# A nanobody against a phage tail assembly chaperone-like protein

The target was a phage tail assembly chaperone-like domain-containing protein from unclassified Caudoviricetes.

Target sequence: MEVLMRIVVDLASGTVTNDTSFSPPAPATDVRASQARWHRNELIASVAWRVSRSNDEAELGLTPSEDRTALLQYVQALRDVPEQPGFASDITWPMDPAGA

Starting nanobody, numbered sequentially along the chain: QVQLVESGGGLVQAGGSLRLSCAASGSTSNILSMGWYRQAPGKQRELVAVITTSGITHYADSVEGRSTISSDNAKNTVYLQLSSLKPEDTAVYYCNAFSIDGPDGRSDYYYWGQGTQVTVSS

Predicted complex (target, then binder):
């Protein structure tokens, strides 16, 4: 049974060698990871205006429209999705604190 | 860097309509949402409407039912249609864009235009 190896070509000499340090990525995992990052970015973007509002309210000393700590924790959990142990096969998506 | 250019402001009679446009240029590939804020004299800046690149929208209560935000992602342009205009809508309207740096989203950027005046008179 042969293991798939990367072939390296030296353009100067034309020599072809095996790159035994190369391990090909699992295709389904790479696709899932890209899709998960795209989804995470959509979620962050959908609440970015709430973060901007919360920042303005805090700077002006105004009564907050929503729980700022919970909102910022949600955004941070979204940023940390790729660091979850099961990423990108088993993802726990943070819940928007306003979407109860 | 992203530059935002607003247009479409002006003087309009109460009950009238306006369409605001905001074109983004520069490093636009990482823009994830665009939107509109407004600020009247002596008041805090407030959200009017926002749209993400996937089409998710949100409207402030004060304009819901009287406004439509839409985007032309190929032109990096967002539009805000305001109708049934009231004197209370008089404000400077600012375009906003939100972006992140790279696929991991570790740096957030908020870009603002210079604003366009909307004045609603009787």

Every structure and outcome here was predicted by a model, not measured in an experiment.

## CDR3 and the target's helices

Relative to the starting design, Phe98Lys with Asp104Phe was predicted to bind far worse. In the binder's CDR3 loop, Phe98 had rested against target Ile44, Ala45 and Ala48, while Asp104 had formed a salt bridge with target Arg37. The candidate could not be placed reliably, perhaps because it brought a charge to a nonpolar patch while removing a complementary charge elsewhere.

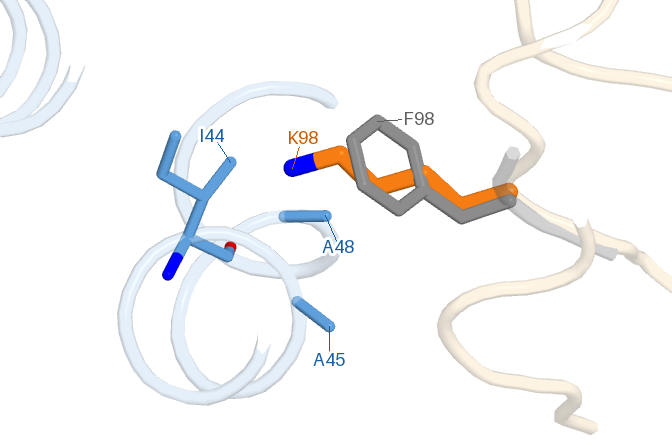
Phe98Lys on the earlier pose, with the old side chain gray, the new one orange, and target Ile44, Ala45 and Ala48 blue. The close-ups each come from a single predicted structure, whose polar contacts are dashed; the discussion ignores those that don't recur across predictions.

The thing to know about Ser33Leu, Thr53Ser and Pro103Tyr is that together they strengthened the predicted interaction. In CDR3, Tyr103 kept a backbone hydrogen bond to target Arg40, added one to Arg37 and lay against that arginine, a common partner for aromatic rings. Leu33 in CDR1 and Ser53 in CDR2 only grazed the target. Although binder Asp104 lost its salt bridge, this became the best design so far.

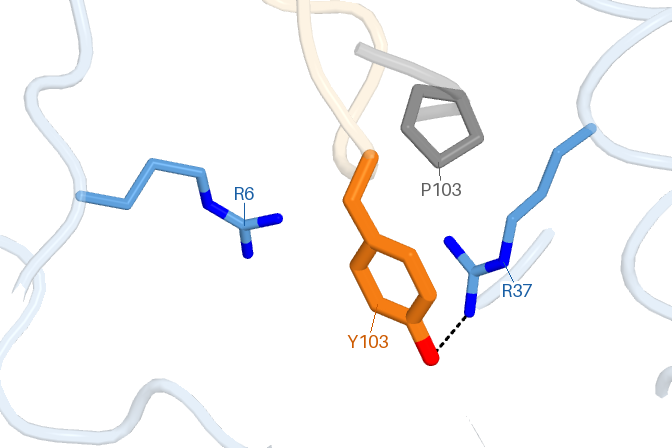
Pro103Tyr beside target Arg6 and Arg37, overlaid on the new pose.

Consider Val50Pro with Tyr103Thr. Against the best design so far, predicted affinity fell sharply. Val50 in CDR2 had touched target Trp49, and Tyr103 had leaned on target Arg37. No dependable pose emerged, but proline may have distorted its strand, and threonine offered less surface than tyrosine.

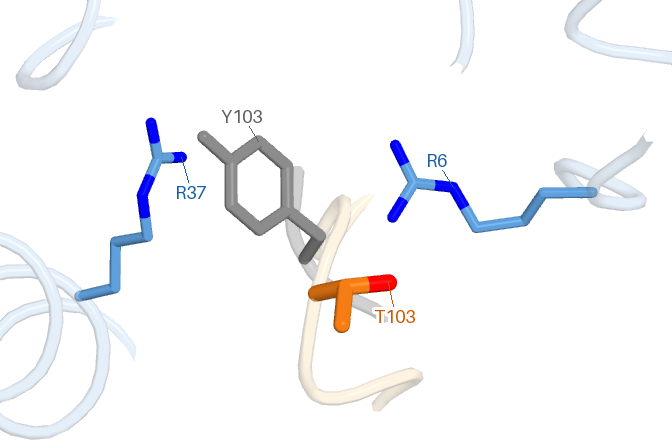
Tyr103Thr on the earlier pose, beside target Arg6 and Arg37.

Relative to the best design so far, Asp104Glu with Tyr109Asn was expected to bind far worse. Within CDR3, Asp104 had only brushed target Arg40 and Arg79, and Tyr109 had made no consistent contact. The candidate's placement was uncertain, and these sparse contacts did not explain the loss.

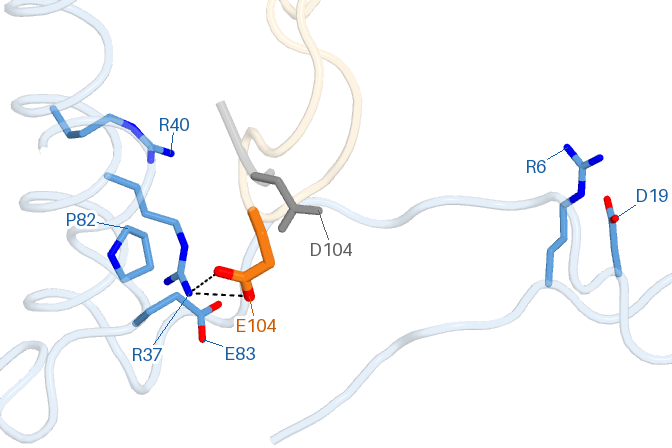
Asp104Glu with target residues including Arg37, Arg40 and Glu83.

## The loops facing target Ser46 and Arg79

Together, Thr52Ser, Gly105Leu and Tyr110Phe greatly weakened the modelled interaction. Thr52 in CDR2 had met target Ser46. In CDR3, Gly105 had hydrogen-bonded through its backbone to target Arg79, and Tyr110 had skimmed target Ala48 and Ser52. Leucine may have crowded a turn suited to glycine, though there was no reliable pose to confirm it.

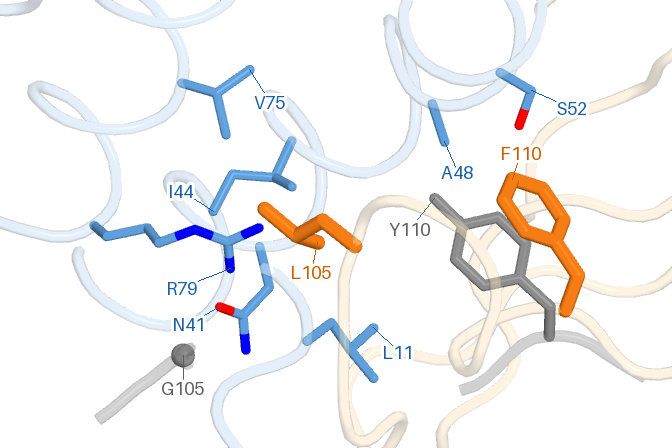
Gly105Leu and Tyr110Phe on the earlier pose, near target Ile44, Ala48, Ser52 and Arg79.

Consider Ile56Asn, Gly102Ala and Asp108Glu. Predicted affinity rose, and all three were carried forward. In CDR3, Glu108 preserved the salt bridge to target Arg79, while Ala102 extended a light contact with target Asn41 to Arg37 and Arg40. Position 56 in CDR2 still made no consistent contact. The pose shifted, costing binder Gly105 its hydrogen bond but bringing binder Leu32 against target Glu42 and bonding the backbone of binder Asp101 to target Asn41. That reseating may explain the gain.

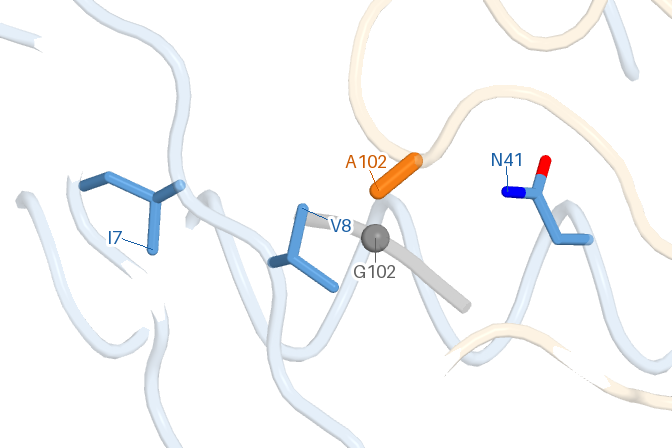
Gly102Ala with target Ile7, Val8 and Asn41.

Compared with that design, Ser29Thr with Thr52Ser was predicted to bind worse. Position 29 in CDR1 grazed target Trp38 either way, but in a shifted pose Ser52 lost the contact with target Ser46. Threonine's extra methyl group may have helped fill that space.

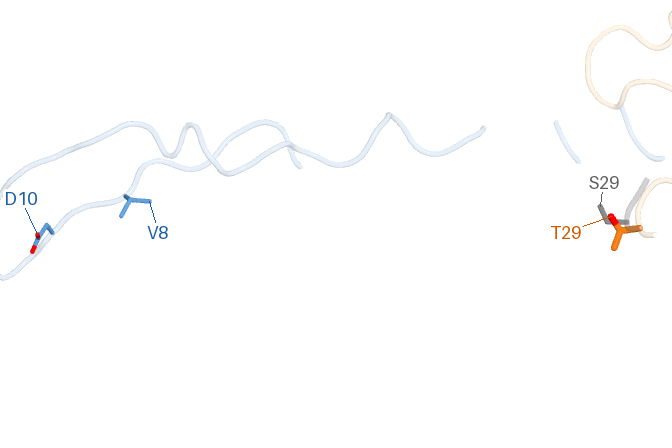
Ser29Thr with target Val8 and Asp10.

The thing to know about Gly105Asn with Arg106Leu is that it severely weakened the predicted interaction. Gly105 had sat lightly against the target, while Arg106 had engaged target Arg79 and formed salt bridges with Asp80 and Glu83. Leucine could not replace that charge pairing, a plausible reason why no convincing pose was found.

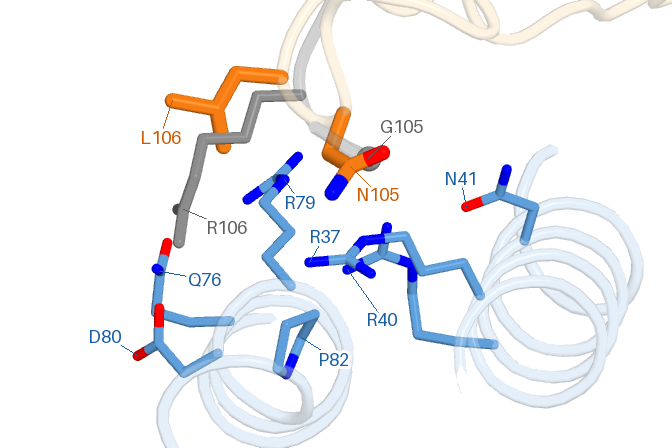
Arg106Leu and Gly105Asn with target residues including Arg40, Arg79 and Asp80.

## CDR1 and the tip of CDR3

Take Ser29Ala, Ile100Asn and Tyr103Met. Computed affinity dropped far below that of the best design so far. Ala29 stayed peripheral, and Met103 kept tyrosine's contacts. Asn100 gained a hydrogen bond to target Asn41 but gave up isoleucine's nonpolar contact with target Ile44, possibly a poor trade. As the pose moved, binder Arg106 also lost its hydrogen bond to the backbone of target Arg79.

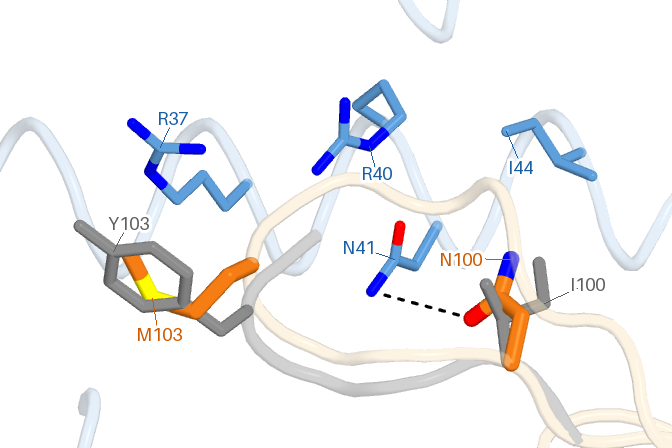
Tyr103Met and Ile100Asn overlaid on the new pose, with target Arg37, Arg40, Asn41 and Ile44.

Relative to the best design so far, Asn30Phe with Tyr103Glu was predicted to bind worse. Position 30 in CDR1 still only brushed target Trp38. Glu103 added a salt bridge to target Arg37, and the loop gained backbone hydrogen bonds, but binder Arg106 again lost its bond to target Arg79. The new polar contacts may not have repaid the cost of shedding water.

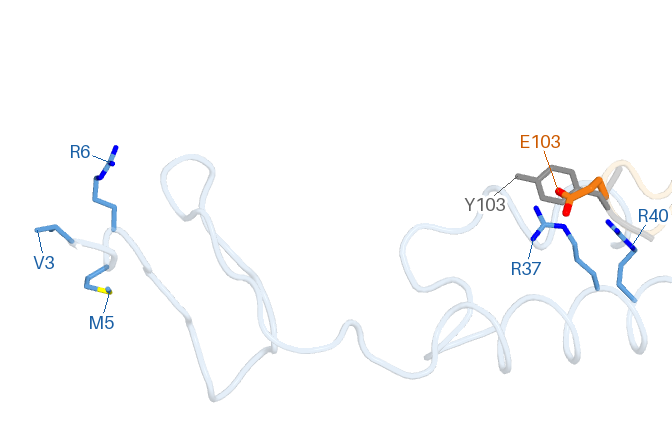
Tyr103Glu with target residues including Arg6, Arg37 and Arg40.

In combination, Thr28Asn, Leu32Arg and Gly105Ala greatly weakened the modelled interaction, leaving no trustworthy pose. Thr28 had made no lasting contact and Gly105 only light ones, but Leu32 in CDR1 had nestled among target Trp38, Asn41, Glu42 and Ala45. Arginine may have been too long for that space, or alanine may have strained CDR3.

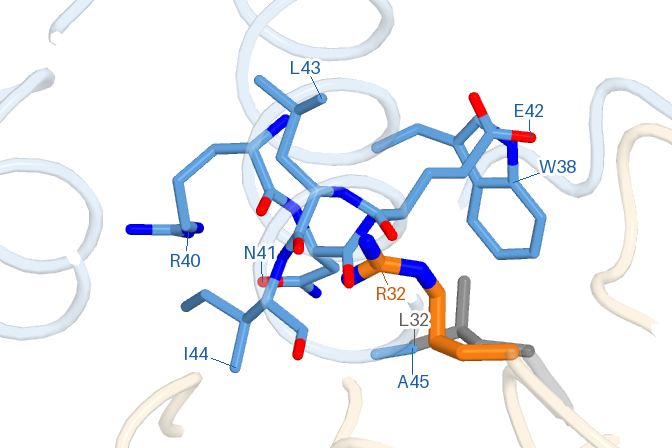
Leu32Arg on the earlier pose, near target Trp38, Asn41, Glu42 and Ala45.

Consider Ser29Phe, Asp101Ala and Arg106Tyr. Expected affinity was much lower, and the binding position was unresolved. Ser29 had skimmed target Trp38, Asp101 had bonded through its backbone to target Asn41, and Arg106 had paired with target Asp80 and Glu83. Losing the positive charge was again a plausible cause, as was a change in loop shape.

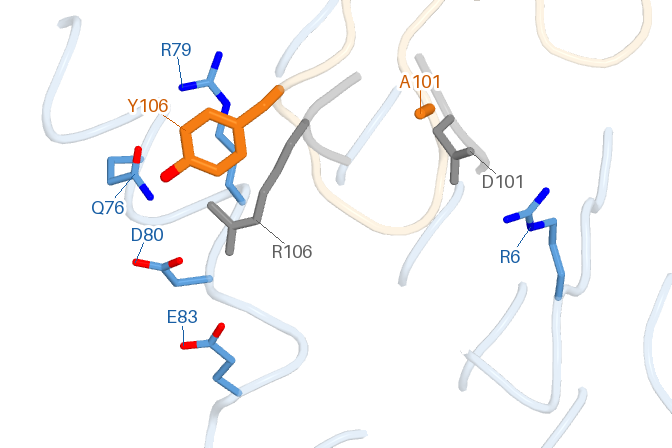
Arg106Tyr and Asp101Ala on the earlier pose, near target Arg6, Arg79, Asp80 and Glu83.

Against the best design so far, Ser29Asp with Tyr103His was predicted to bind far worse. Asp29 remained at the edge of target Trp38. His103 kept the backbone hydrogen bonds but no longer lay against target Arg37, suggesting that the smaller ring covered it less well. The shifted pose also broke the hydrogen bond from binder Arg106 to target Arg79.

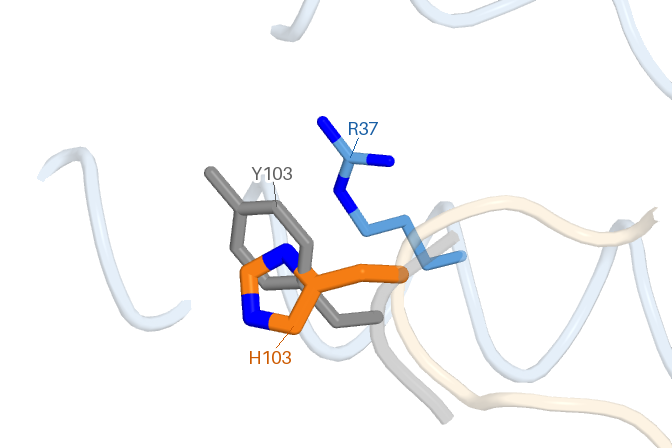
Tyr103His beside target Arg37, overlaid on the new pose.

## The helix face around target Glu42 and Ile44

The thing to know about Leu32Ala with Ser53Leu is that it strengthened the predicted interaction, giving a new best design so far. Ala32 retained only light contact with target Asn41 and Ala45, and Leu53, like serine, just grazed target Trp38 and Glu42. However, the pose shifted so that binder Thr52 touched and hydrogen-bonded to target Glu42, and binder Phe98 settled against target Ile44. Moving bulk from CDR1 to CDR2 may have let these residues fit more closely.

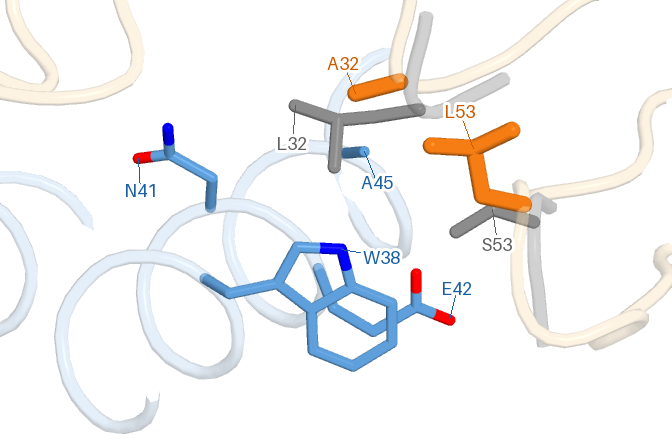
Leu32Ala and Ser53Leu with target Trp38, Asn41, Glu42 and Ala45.

Take Asn56Ile, Tyr103Pro and Arg106Tyr. Relative to that design, computed affinity fell steeply. Asn56 had by then formed a hydrogen bond to target Ser46, which isoleucine could not keep. Pro103 lost the backbone bonds to target Arg37 and Arg40, and Tyr106 replaced the salt bridge to target Asp80 with a hydrogen bond. Any of these losses could have contributed.

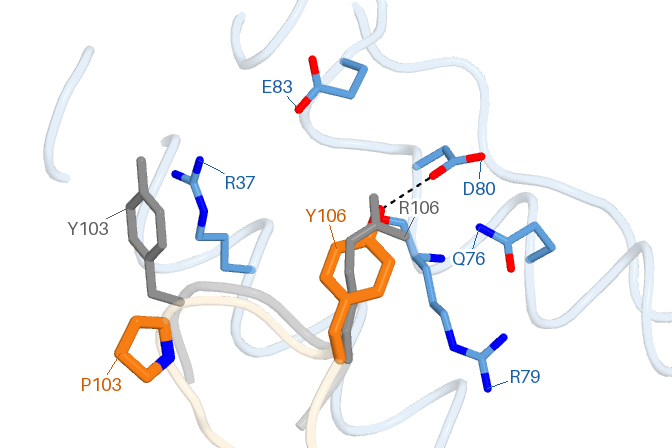
Arg106Tyr and Tyr103Pro with target residues including Arg37, Arg79 and Asp80.

Relative to the best design so far, the candidate with Leu33Pro, Phe98Gln and Tyr110Ala was expected to bind far worse. Leu33 and Phe98 had covered the patch around target Ala45, with Tyr110 at its rim. The nanobody now sat differently, with Pro33 and Gln98 against target Ile7 and Ala110 by target Pro24 and Pro25. Stripping away so much nonpolar surface probably undermined the original fit.

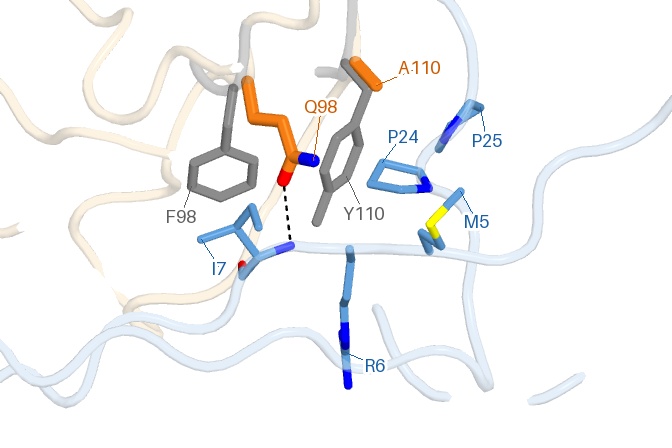
Phe98Gln and Tyr110Ala overlaid on the new pose, near target Ile7, Pro24 and Pro25.

Together, Leu53Ile, Ile100Val and Tyr103Ile greatly weakened the predicted interaction. Ile53 made firmer contact with target Trp38, but the shorter Val100 no longer reached target Ile44. Ile103 kept its backbone bonds without resting on target Arg37. Reach and shape seemed to matter here, beyond simply being hydrophobic.

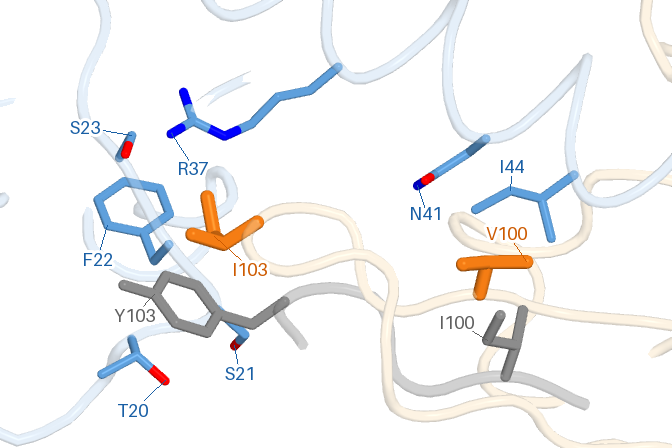
Tyr103Ile and Ile100Val with target residues including Arg37, Asn41 and Ile44.

## The whole interface

The best design overall carried Leu32Ala, Ser33Leu, Thr53Leu (by way of serine), Ile56Asn, Gly102Ala, Pro103Tyr and Asp108Glu. It was predicted to bind far better than the start, with a confidently modelled interface.

Final sequence: QVQLVESGGGLVQAGGSLRLSCAASGSTSNIALMGWYRQAPGKQRELVAVITLSGNTHYADSVEGRSTISSDNAKNTVYLQLSSLKPEDTAVYYCNAFSIDAYDGRSEYYYWGQGTQVTVSS

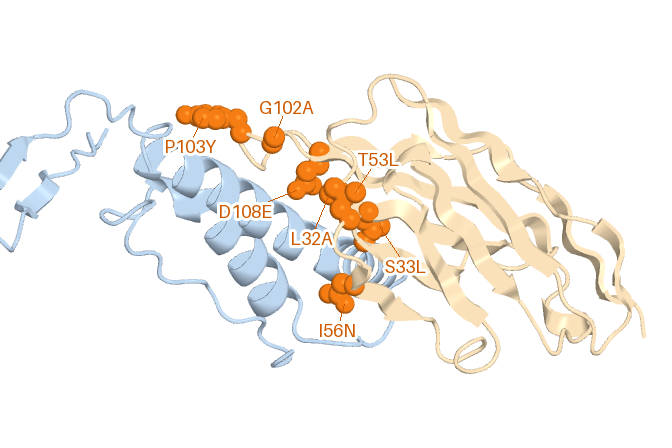
The final complex, with the target pale blue, the binder pale orange and side chains that differ from the start as orange spheres.

Because every candidate combined mutations, preferences at single positions remain inferences. The predictions favored nonpolar cover for the target's helix face: binder Leu33, Phe98 and Ile100 over target Ile44, Ala45 and Ala48, and binder Leu47 and Val50, joined by His58, around target Trp49. Alongside these, they favored small polar CDR2 residues, with Thr52 and Ser54 bonding to target Glu42 and Asn56 to target Ser46.

In CDR3, they favored a backbone at positions 101 to 103 that could hydrogen-bond to target Arg37, Arg40 and Asn41, with Tyr103 lying against the first of these. Complementary charges completed the fit, binder Arg106 facing target Asp80 and binder Glu108 facing target Arg79.

The predictions argued against candidates with polar residues at binder positions 98 or 100, shorter side chains at 52 or 100, proline at 33 or 50, or arginine at 32, and against those that replaced Tyr103, Gly105 or Arg106.